# Minibinder interface review: bacterial serine acetyltransferase

## The starting design

The target is a bacterial serine acetyltransferase, possibly a single domain of the enzyme.

Target sequence: MLVYYLYLNRNGSYIGHTSDFSTIPVLPHGIKGIFISGGAKIGKDCVIFQQVTIGSNTIPDSSSKGAPVIGDNCYIGAGAKIIGGIKIGNNCRIGANCVVTENVADNCVVVLPRPVVIQKDALNNRFYSYSQDGWIYYENGKKVMETDTENLNRLNEM

Starting binder: NTFEDFFNEFKRRAGISDEEAEKYRSELEKSNFFKILALLYRYVPPDDEEDIDEIMKAAKEVFRSLQ

Structure prediction before any mutation:
Amino acid sequence: MLVYYLYLNRNGSYIGHTSDFSTIPVLPHGIKGIFISGGAKIGKDCVIFQQVTIGSNTIPDSSSKGAPVIGDNCYIGAGAKIIGGIKIGNNCRIGANCVVTENVADNCVVVLPRPVVIQKDALNNRFYSYSQDGWIYYENGKKVMETDTENLNRLNEM
Amino acid sequence: NTFEDFFNEFKRRAGISDEEAEKYRSELEKSNFFKILALLYRYVPPDDEEDIDEIMKAAKEVFRSLQ
Repeated sequence: MLVYYLYLNRNGSYIGHTSDFSTIPVLPHGIKGIFISGGAKIGKDCVIFQQVTIGSNTIPDSSSKGAPVIGDNCYIGAGAKIIGGIKIGNNCRIGANCVVTENVADNCVVVLPRPVVIQKDALNNRFYSYSQDGWIYYENGKKVMETDTENLNRLNEM
Repeated sequence: NTFEDFFNEFKRRAGISDEEAEKYRSELEKSNFFKILALLYRYVPPDDEEDIDEIMKAAKEVFRSLQ
């Protein structure tokens, strides 16, 4: 039992030994970053991507306390968080990085809102670090000191 | 067949006869923890004998609990 959890910890993962799997799920990227509560129940033929959390809510006065119950044939995208004593119906698709804290009916797709895309004329994506000699960044693998006055003014306001 | 692959390798490593293993097959198929171990075995690197041995030790404890 201790060895089991040490193995999971080396993979940055956790699967409670009391977790209830109706069938063995498909893990396209293995157990990396997966967290599954020992109270969770997971139906048959599920697909679970990396860094998914199926977690309990242990807050005693929460209306959603407990562990998730997930139906059959669910596809759970990378980084999704399914939290609390909620039910996910059969044949659901949970989009990547979705946080699901409410019940989901059968045959649903859960997605995040589409991102807002803001076009800019120019961007400064340099990663600055402050050194004893001033603000620096890397360009072509080499350390460069920032000398542009406007950039220095903005950096020094931080 | 993830269960079958794990079950066969477990029998081989534990030195359990097909007759003895078949006696407990149905209980192992229904065991949530044994299913989790089969899942872990499917995704362990095949040359990682240390981790395979740890999975097999845990599987042996499940088997003993049924006896």

The binder is a helical protein of 67 residues, and at the outset it has no reliably placed position on the target. All structures and effects described here are inferred from computer predictions, with nothing measured. Each round alters the template, meaning the best design so far.

## Helices 2, 3 and 4

Round 1 is Ser26→Asp, in binder helix 2. What this substitution does, basically, is leave predicted binding about where it was. It adds a negative charge, but neither version settles on the target, so there are no contacts to interpret. Ser26 stays.

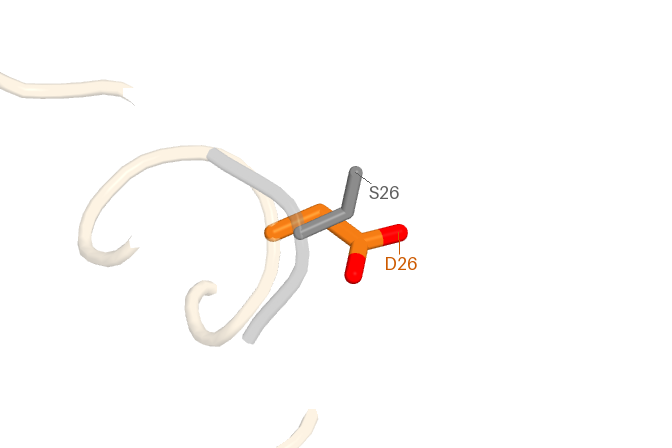
Ser26→Asp, with no target residue near enough to draw; close-ups show the old side chain in gray, the new one in orange and target residues in blue. Throughout, dashed lines are the polar contacts of just the one model drawn; the description keeps to bonds found in a majority of the models.

Round 2 is Asn32→Pro + Ala58→Ile, in helices 3 and 4. Binding-wise, the variant is predicted to be greatly improved. The binder now takes a defined position, with Pro32 grazing the target's His17, Thr18 and Ser19, and Ile58 resting against the target's helical Val3 and Tyr4. Isoleucine offers more nonpolar surface than alanine, and proline may steady the start of helix 3, but their contributions cannot be separated. Both enter the template.

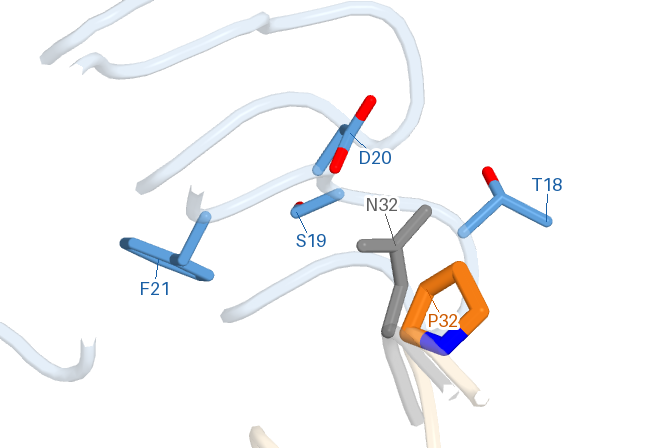
Asn32→Pro beside target Thr18, Ser19, Asp20 and Phe21.

Round 3 is Leu39→Phe + Ile55→Val, again in helices 3 and 4. Bearing these substitutions, the binder is expected to bind much less strongly. In the template, Leu39 lies against target loop residues Ile24, Pro25 and Leu27, while Ile55 meets target Tyr7. Enlarging one and trimming the other leaves no dependable binding position. Either could be responsible, and neither is kept.

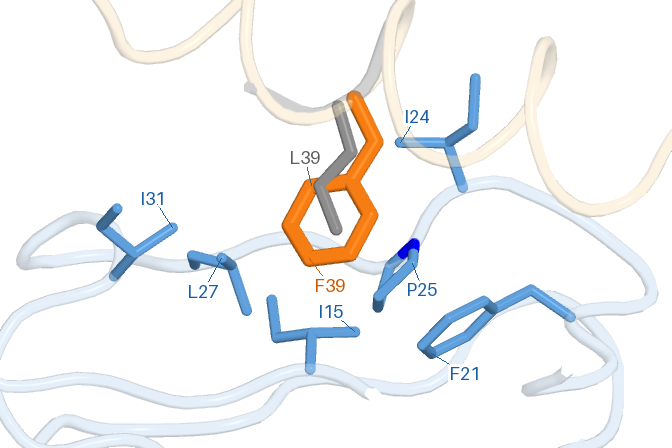
Leu39→Phe among target Ile15, Phe21, Ile24, Pro25, Leu27 and Ile31.

Round 4 is Leu39→Trp. Following this change, the binder is predicted to hold the target far less tightly. Leucine's contacts with target Ile24, Pro25 and Leu27 give way to an uncertain placement of the whole binder. Tryptophan is also hydrophobic, so its bulk and rigid shape are the likelier problem. Leu39 remains.

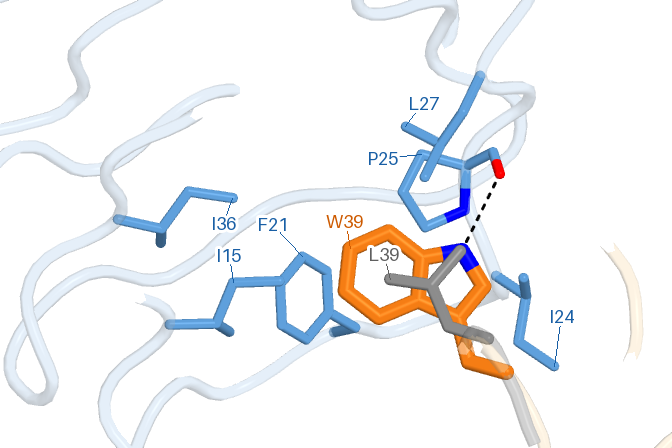
Leu39→Trp with the target's Ile15, Phe21, Ile24, Pro25, Leu27 and Ile36.

Round 5 is Tyr43→Phe, further along helix 3. For this variant, the computed strength of binding shrinks sharply. Tyr43 hydrogen-bonds to the backbone of target Leu27 and leans on Leu27 and Gly30. Phenylalanine keeps the ring but lacks the hydroxyl, and the complex is no longer well defined. That suggests the hydroxyl helps fasten helix 3 to the loop, and the template retains it.

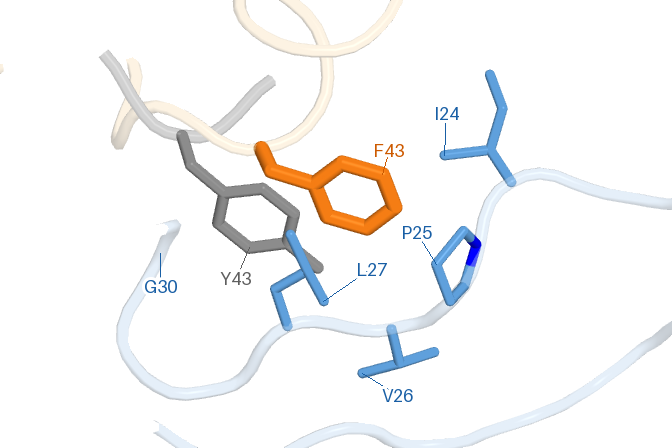
Tyr43→Phe beside target Ile24, Pro25, Val26, Leu27 and Gly30.

## Contacts with the target's loop and first helix

Round 6 is Thr2→Tyr + Pro32→Thr, at the binder's N-terminus and in helix 3. What the pair does is greatly reduce predicted binding. Thr2 touches target Ile24 in the template, and Pro32 skims target His17 through Ser19. The variant has no settled position. A bulky ring at position 2 or a freer backbone at 32 could be the cause, and both substitutions are dropped.

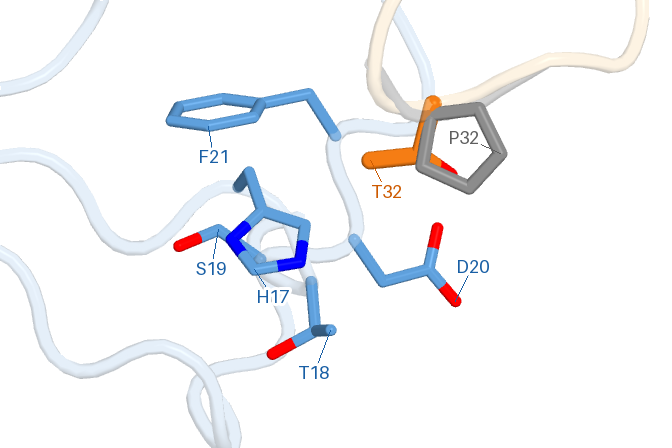
Pro32→Thr near target His17, Thr18, Ser19, Asp20 and Phe21.

Round 7 is Ile55→Ala, in helix 4. In predicted binding, this variant is severely impaired. Ile55 sits against target Tyr7, whereas with alanine the binder cannot be placed reliably. The shorter side chain probably gives up packing against that ring, and may also loosen the binder's own core. Ile55 is retained.

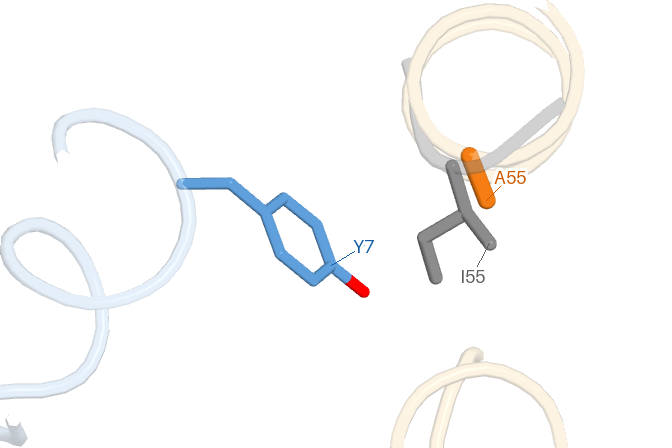
Ile55→Ala next to target Tyr7.

Round 8 is Leu39→Phe on its own. With this substitution, the modelled binder binds much less strongly. It does keep a defined position: Phe39 preserves leucine's contacts with target Ile24, Pro25 and Leu27 and also reaches Ile15 and Phe21. Binder Tyr43 even gains a hydrogen bond to the backbone of target Pro25. These added contacts do not explain the decline, although the tryptophan result likewise suggests that aromatic rings fit poorly here. Leucine stays.

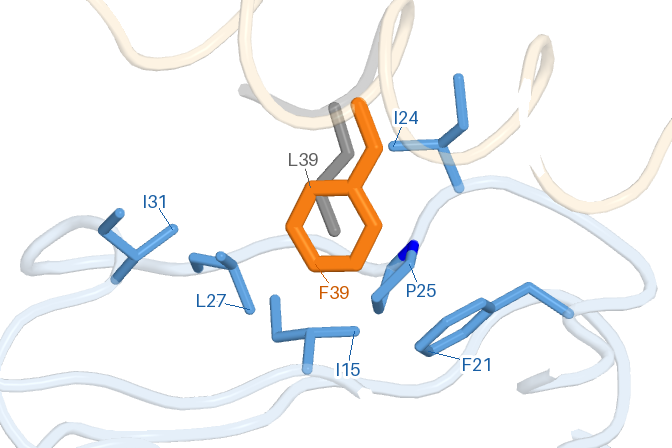
Leu39→Phe, made alone, surrounded by target Ile15, Phe21, Ile24, Pro25, Leu27 and Ile31.

Round 9 is Glu54→Ile, in helix 4. After this change, the binder is expected to bind more tightly. Glu54 forms a salt bridge with target Arg10, and Ile54 trades it for packing against target Tyr7. An exposed salt bridge often contributes little because water competes for both charges, so covering the aromatic ring is plausibly worth more. Ile54 joins the template.

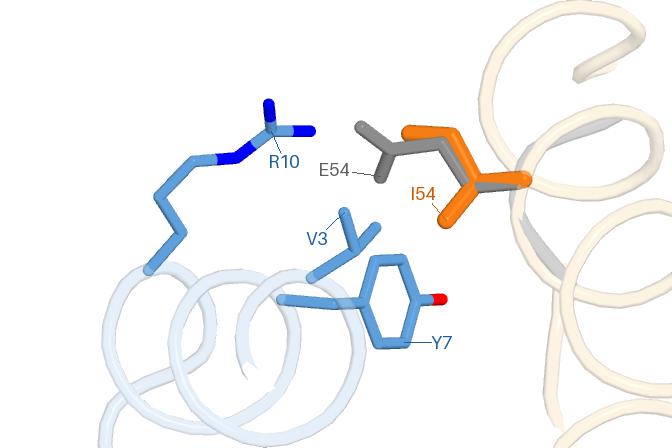
Glu54→Ile facing target Val3, Tyr7 and Arg10.

## A binder loop and the near end of helix 3

Round 10 is Ile16→Val, in the binder loop after helix 1. For this variant, the predicted strength of binding persists at about the same level. Neither side chain makes lasting contact with the target, which fits the lack of effect from a small trim. The template keeps Ile16.

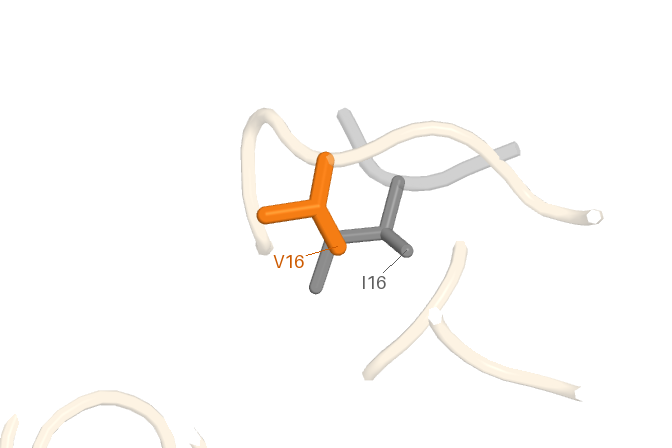
Ile16→Val, with no target residue close enough to be shown.

Round 11 is Pro32→Ile. What it does to computed binding is weaken it greatly. Proline makes only glancing contact with target His17, Thr18 and Ser19, yet isoleucine leaves the complex without a clear arrangement. The variant carrying threonine here behaved similarly. Proline's value may therefore lie in its compact shape and restricted backbone at the start of the helix. It stays.

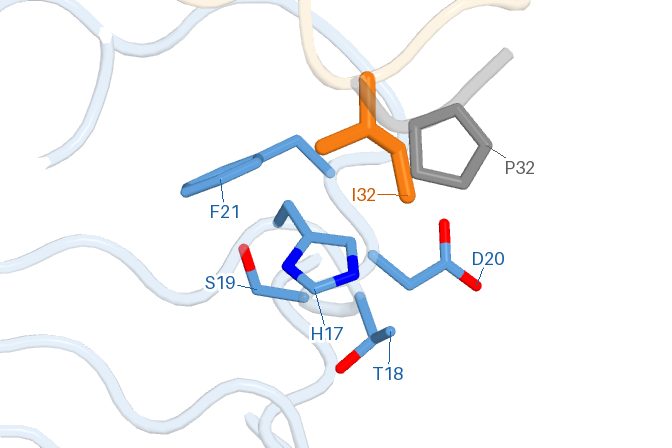
Pro32→Ile alongside target His17, Thr18, Ser19, Asp20 and Phe21.

Round 12 is Ile36→Met, in binder helix 3. Binding-wise, the prediction is much worse. Ile36 nestles among target Tyr4, Ile15, His17, Ser19 and Phe21, spanning the target's helix and loop. With methionine, no convincing placement remains. The pocket appears to prefer a compact, branched side chain to a longer, flexible one, and Ile36 is kept.

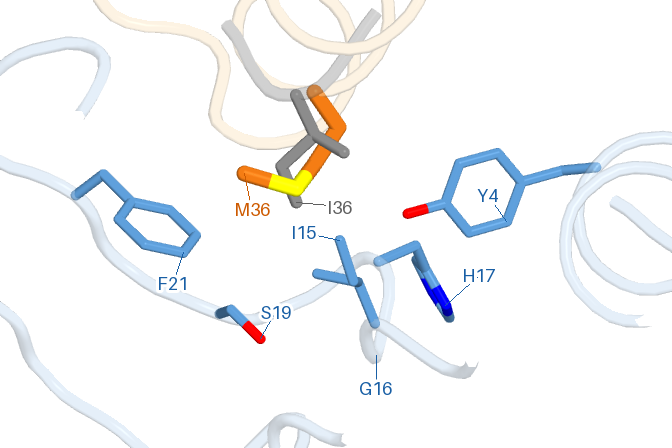
Ile36→Met amid target Tyr4, Ile15, Gly16, His17, Ser19 and Phe21.

Round 13 is Thr2→Ala + Phe33→Tyr, at the N-terminus and in helix 3. Carrying both, the binder is predicted to bind far less strongly. Ala2 still touches target Ile24, and Tyr33 meets target Met1, Tyr4 and His17 just as phenylalanine does. However, binder Leu37 and Leu40 both lose contact with target Tyr4. The added hydroxyl might displace helix 3, but the change at position 2 cannot be ruled out. Neither is carried forward.

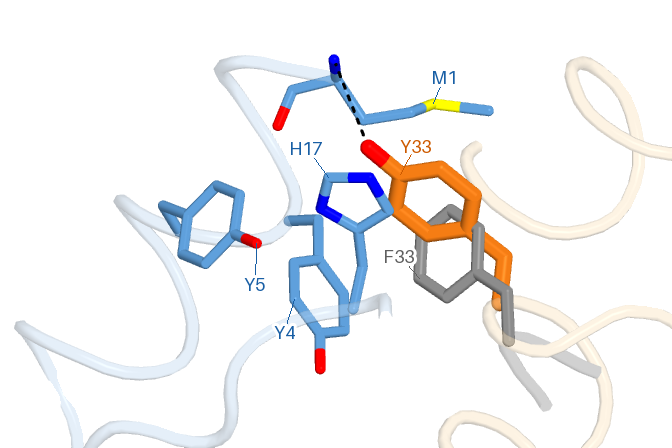
Phe33→Tyr against target Met1, Tyr4, Tyr5 and His17.

## Around target residues 20 to 27

Round 14 is Phe3→Tyr, in helix 1. With this change, the binder is expected to grip the target more tightly. Both rings only brush target Ile24, and the differences appear in helix 3. Binder Lys35 and Leu39 now lie against target Phe21, and Lys35 gains a hydrogen bond to the backbone of target Ser22. The benefit seems indirect, perhaps a better seating against the loop. Tyr3 becomes part of the template.

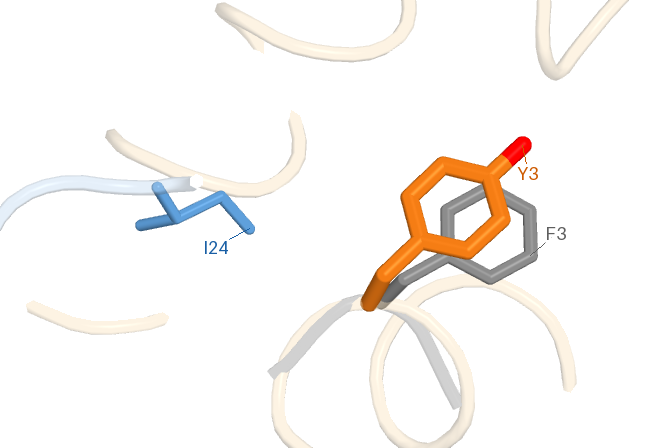
Phe3→Tyr near target Ile24.

Round 15 is Glu29→Leu, in helix 2. For this variant, the modelled strength of binding grows. Neither residue contacts the target steadily, but binder Tyr3 now hydrogen-bonds to the backbone of target Phe21 and rests on Thr23 and Ile24. Meanwhile, binder Thr2 leaves Ile24, and Lys35 loses its Phe21 packing and Ser22 hydrogen bond. Leucine may alter the binder's internal packing so that Tyr3 is better presented. Leu29 is adopted.

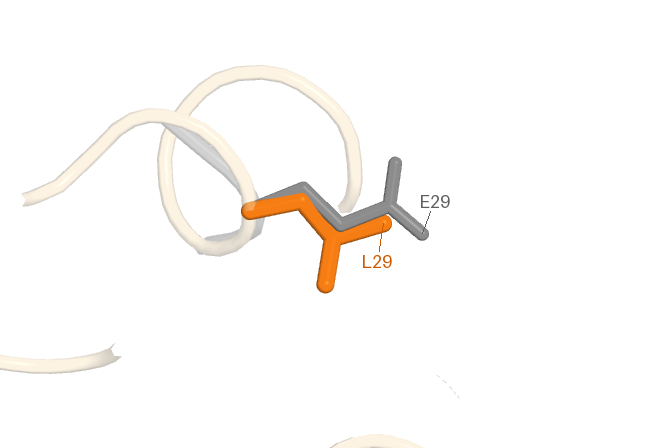
Glu29→Leu, with no target residue within drawing distance.

Round 16 is Lys35→Asp, in helix 3. What this does is cut predicted binding steeply. Lys35 forms a salt bridge with target Asp20 and a hydrogen bond to the Phe21 backbone. Asp35 has neither and merely grazes target Ile24. Binder Tyr3 also loses its hold on the loop, although Thr2 returns to Ile24. A short, negative side chain probably lacks the reach and is repelled by Asp20. Lys35 stays.

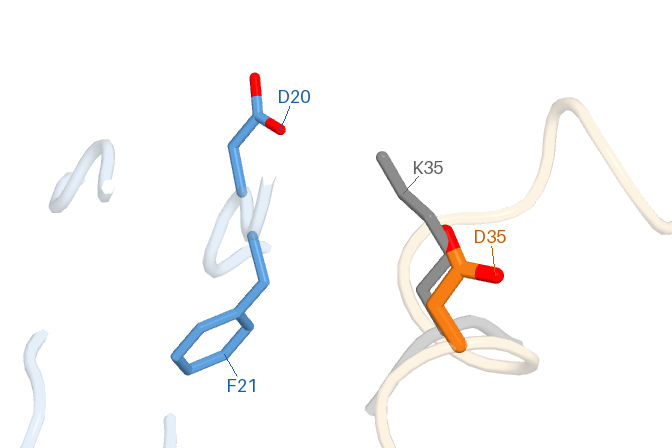
Lys35→Asp opposite target Asp20 and Phe21.

Round 17 is Lys35→Arg + Tyr43→Phe, both in helix 3. In computed binding, the variant is heavily impaired. Arg35 keeps the hydrogen bond to the target's Phe21 backbone but not the Asp20 salt bridge. Phe43 lies on target Val26 and Leu27, without tyrosine's hydrogen bonds to the Pro25 and Leu27 backbone. Binder Asp51 also loses its hydrogen bond to target Tyr7. Since Tyr43→Phe alone was very damaging in round 5, arginine's own effect is unresolved. The template is unchanged.

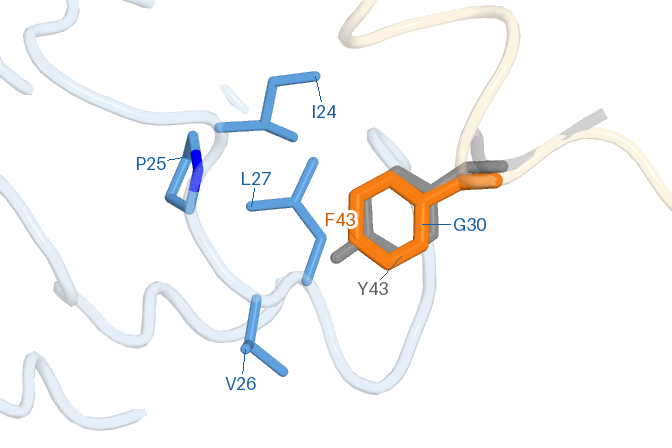
Tyr43→Phe, from the double substitution, with target Ile24, Pro25, Val26, Leu27 and Gly30.

## The whole interface

The best design is the round 15 template, which carries Phe3→Tyr + Glu29→Leu + Asn32→Pro + Glu54→Ile + Ala58→Ile. Its predicted binding is far better than the start's, and its interface is modelled with confidence.

Final binder: NTYEDFFNEFKRRAGISDEEAEKYRSELLKSPFFKILALLYRYVPPDDEEDIDIIMKIAKEVFRSLQ

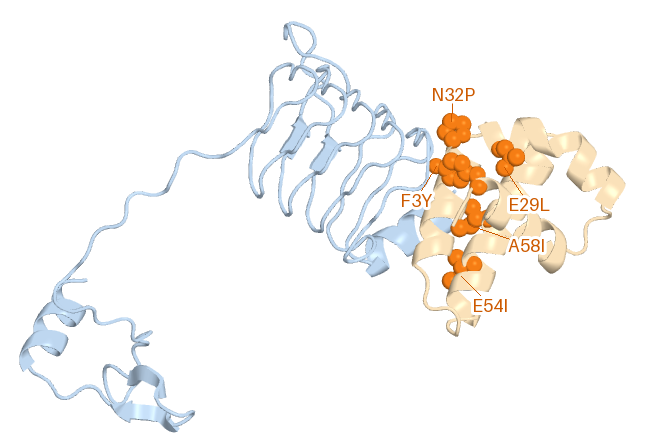
The final complex, with the target in pale blue, the binder in pale orange and side chains that differ from the start as orange spheres.

The predictions favor a closely fitted hydrophobic face on binder helix 3. Ile36 fills the pocket between target Tyr4 and Phe21, and Leu39 meets target Phe21, Ile24 and Pro25. Phe33, Leu37 and Leu40 gather around target Tyr4, with Pro32 at the head of the helix. On helix 4, they favor substantial aliphatic side chains at 54, 55 and 58, facing the target's Val3, Tyr4 and Tyr7 patch.

Around that core, they favor polar groups with specific partners. Tyrosines at binder positions 3 and 43 bond to the target's loop backbone, Lys35 pairs with target Asp20, and binder Asp51 engages target Tyr7 and Arg10. Leucine is preferred to glutamate at 29, even without direct contact.

The changes to avoid, by these predictions, are aromatic rings at 39, methionine at 36, alanine at 55, isoleucine in place of Pro32, aspartate at 35 and removal of the Tyr43 hydroxyl.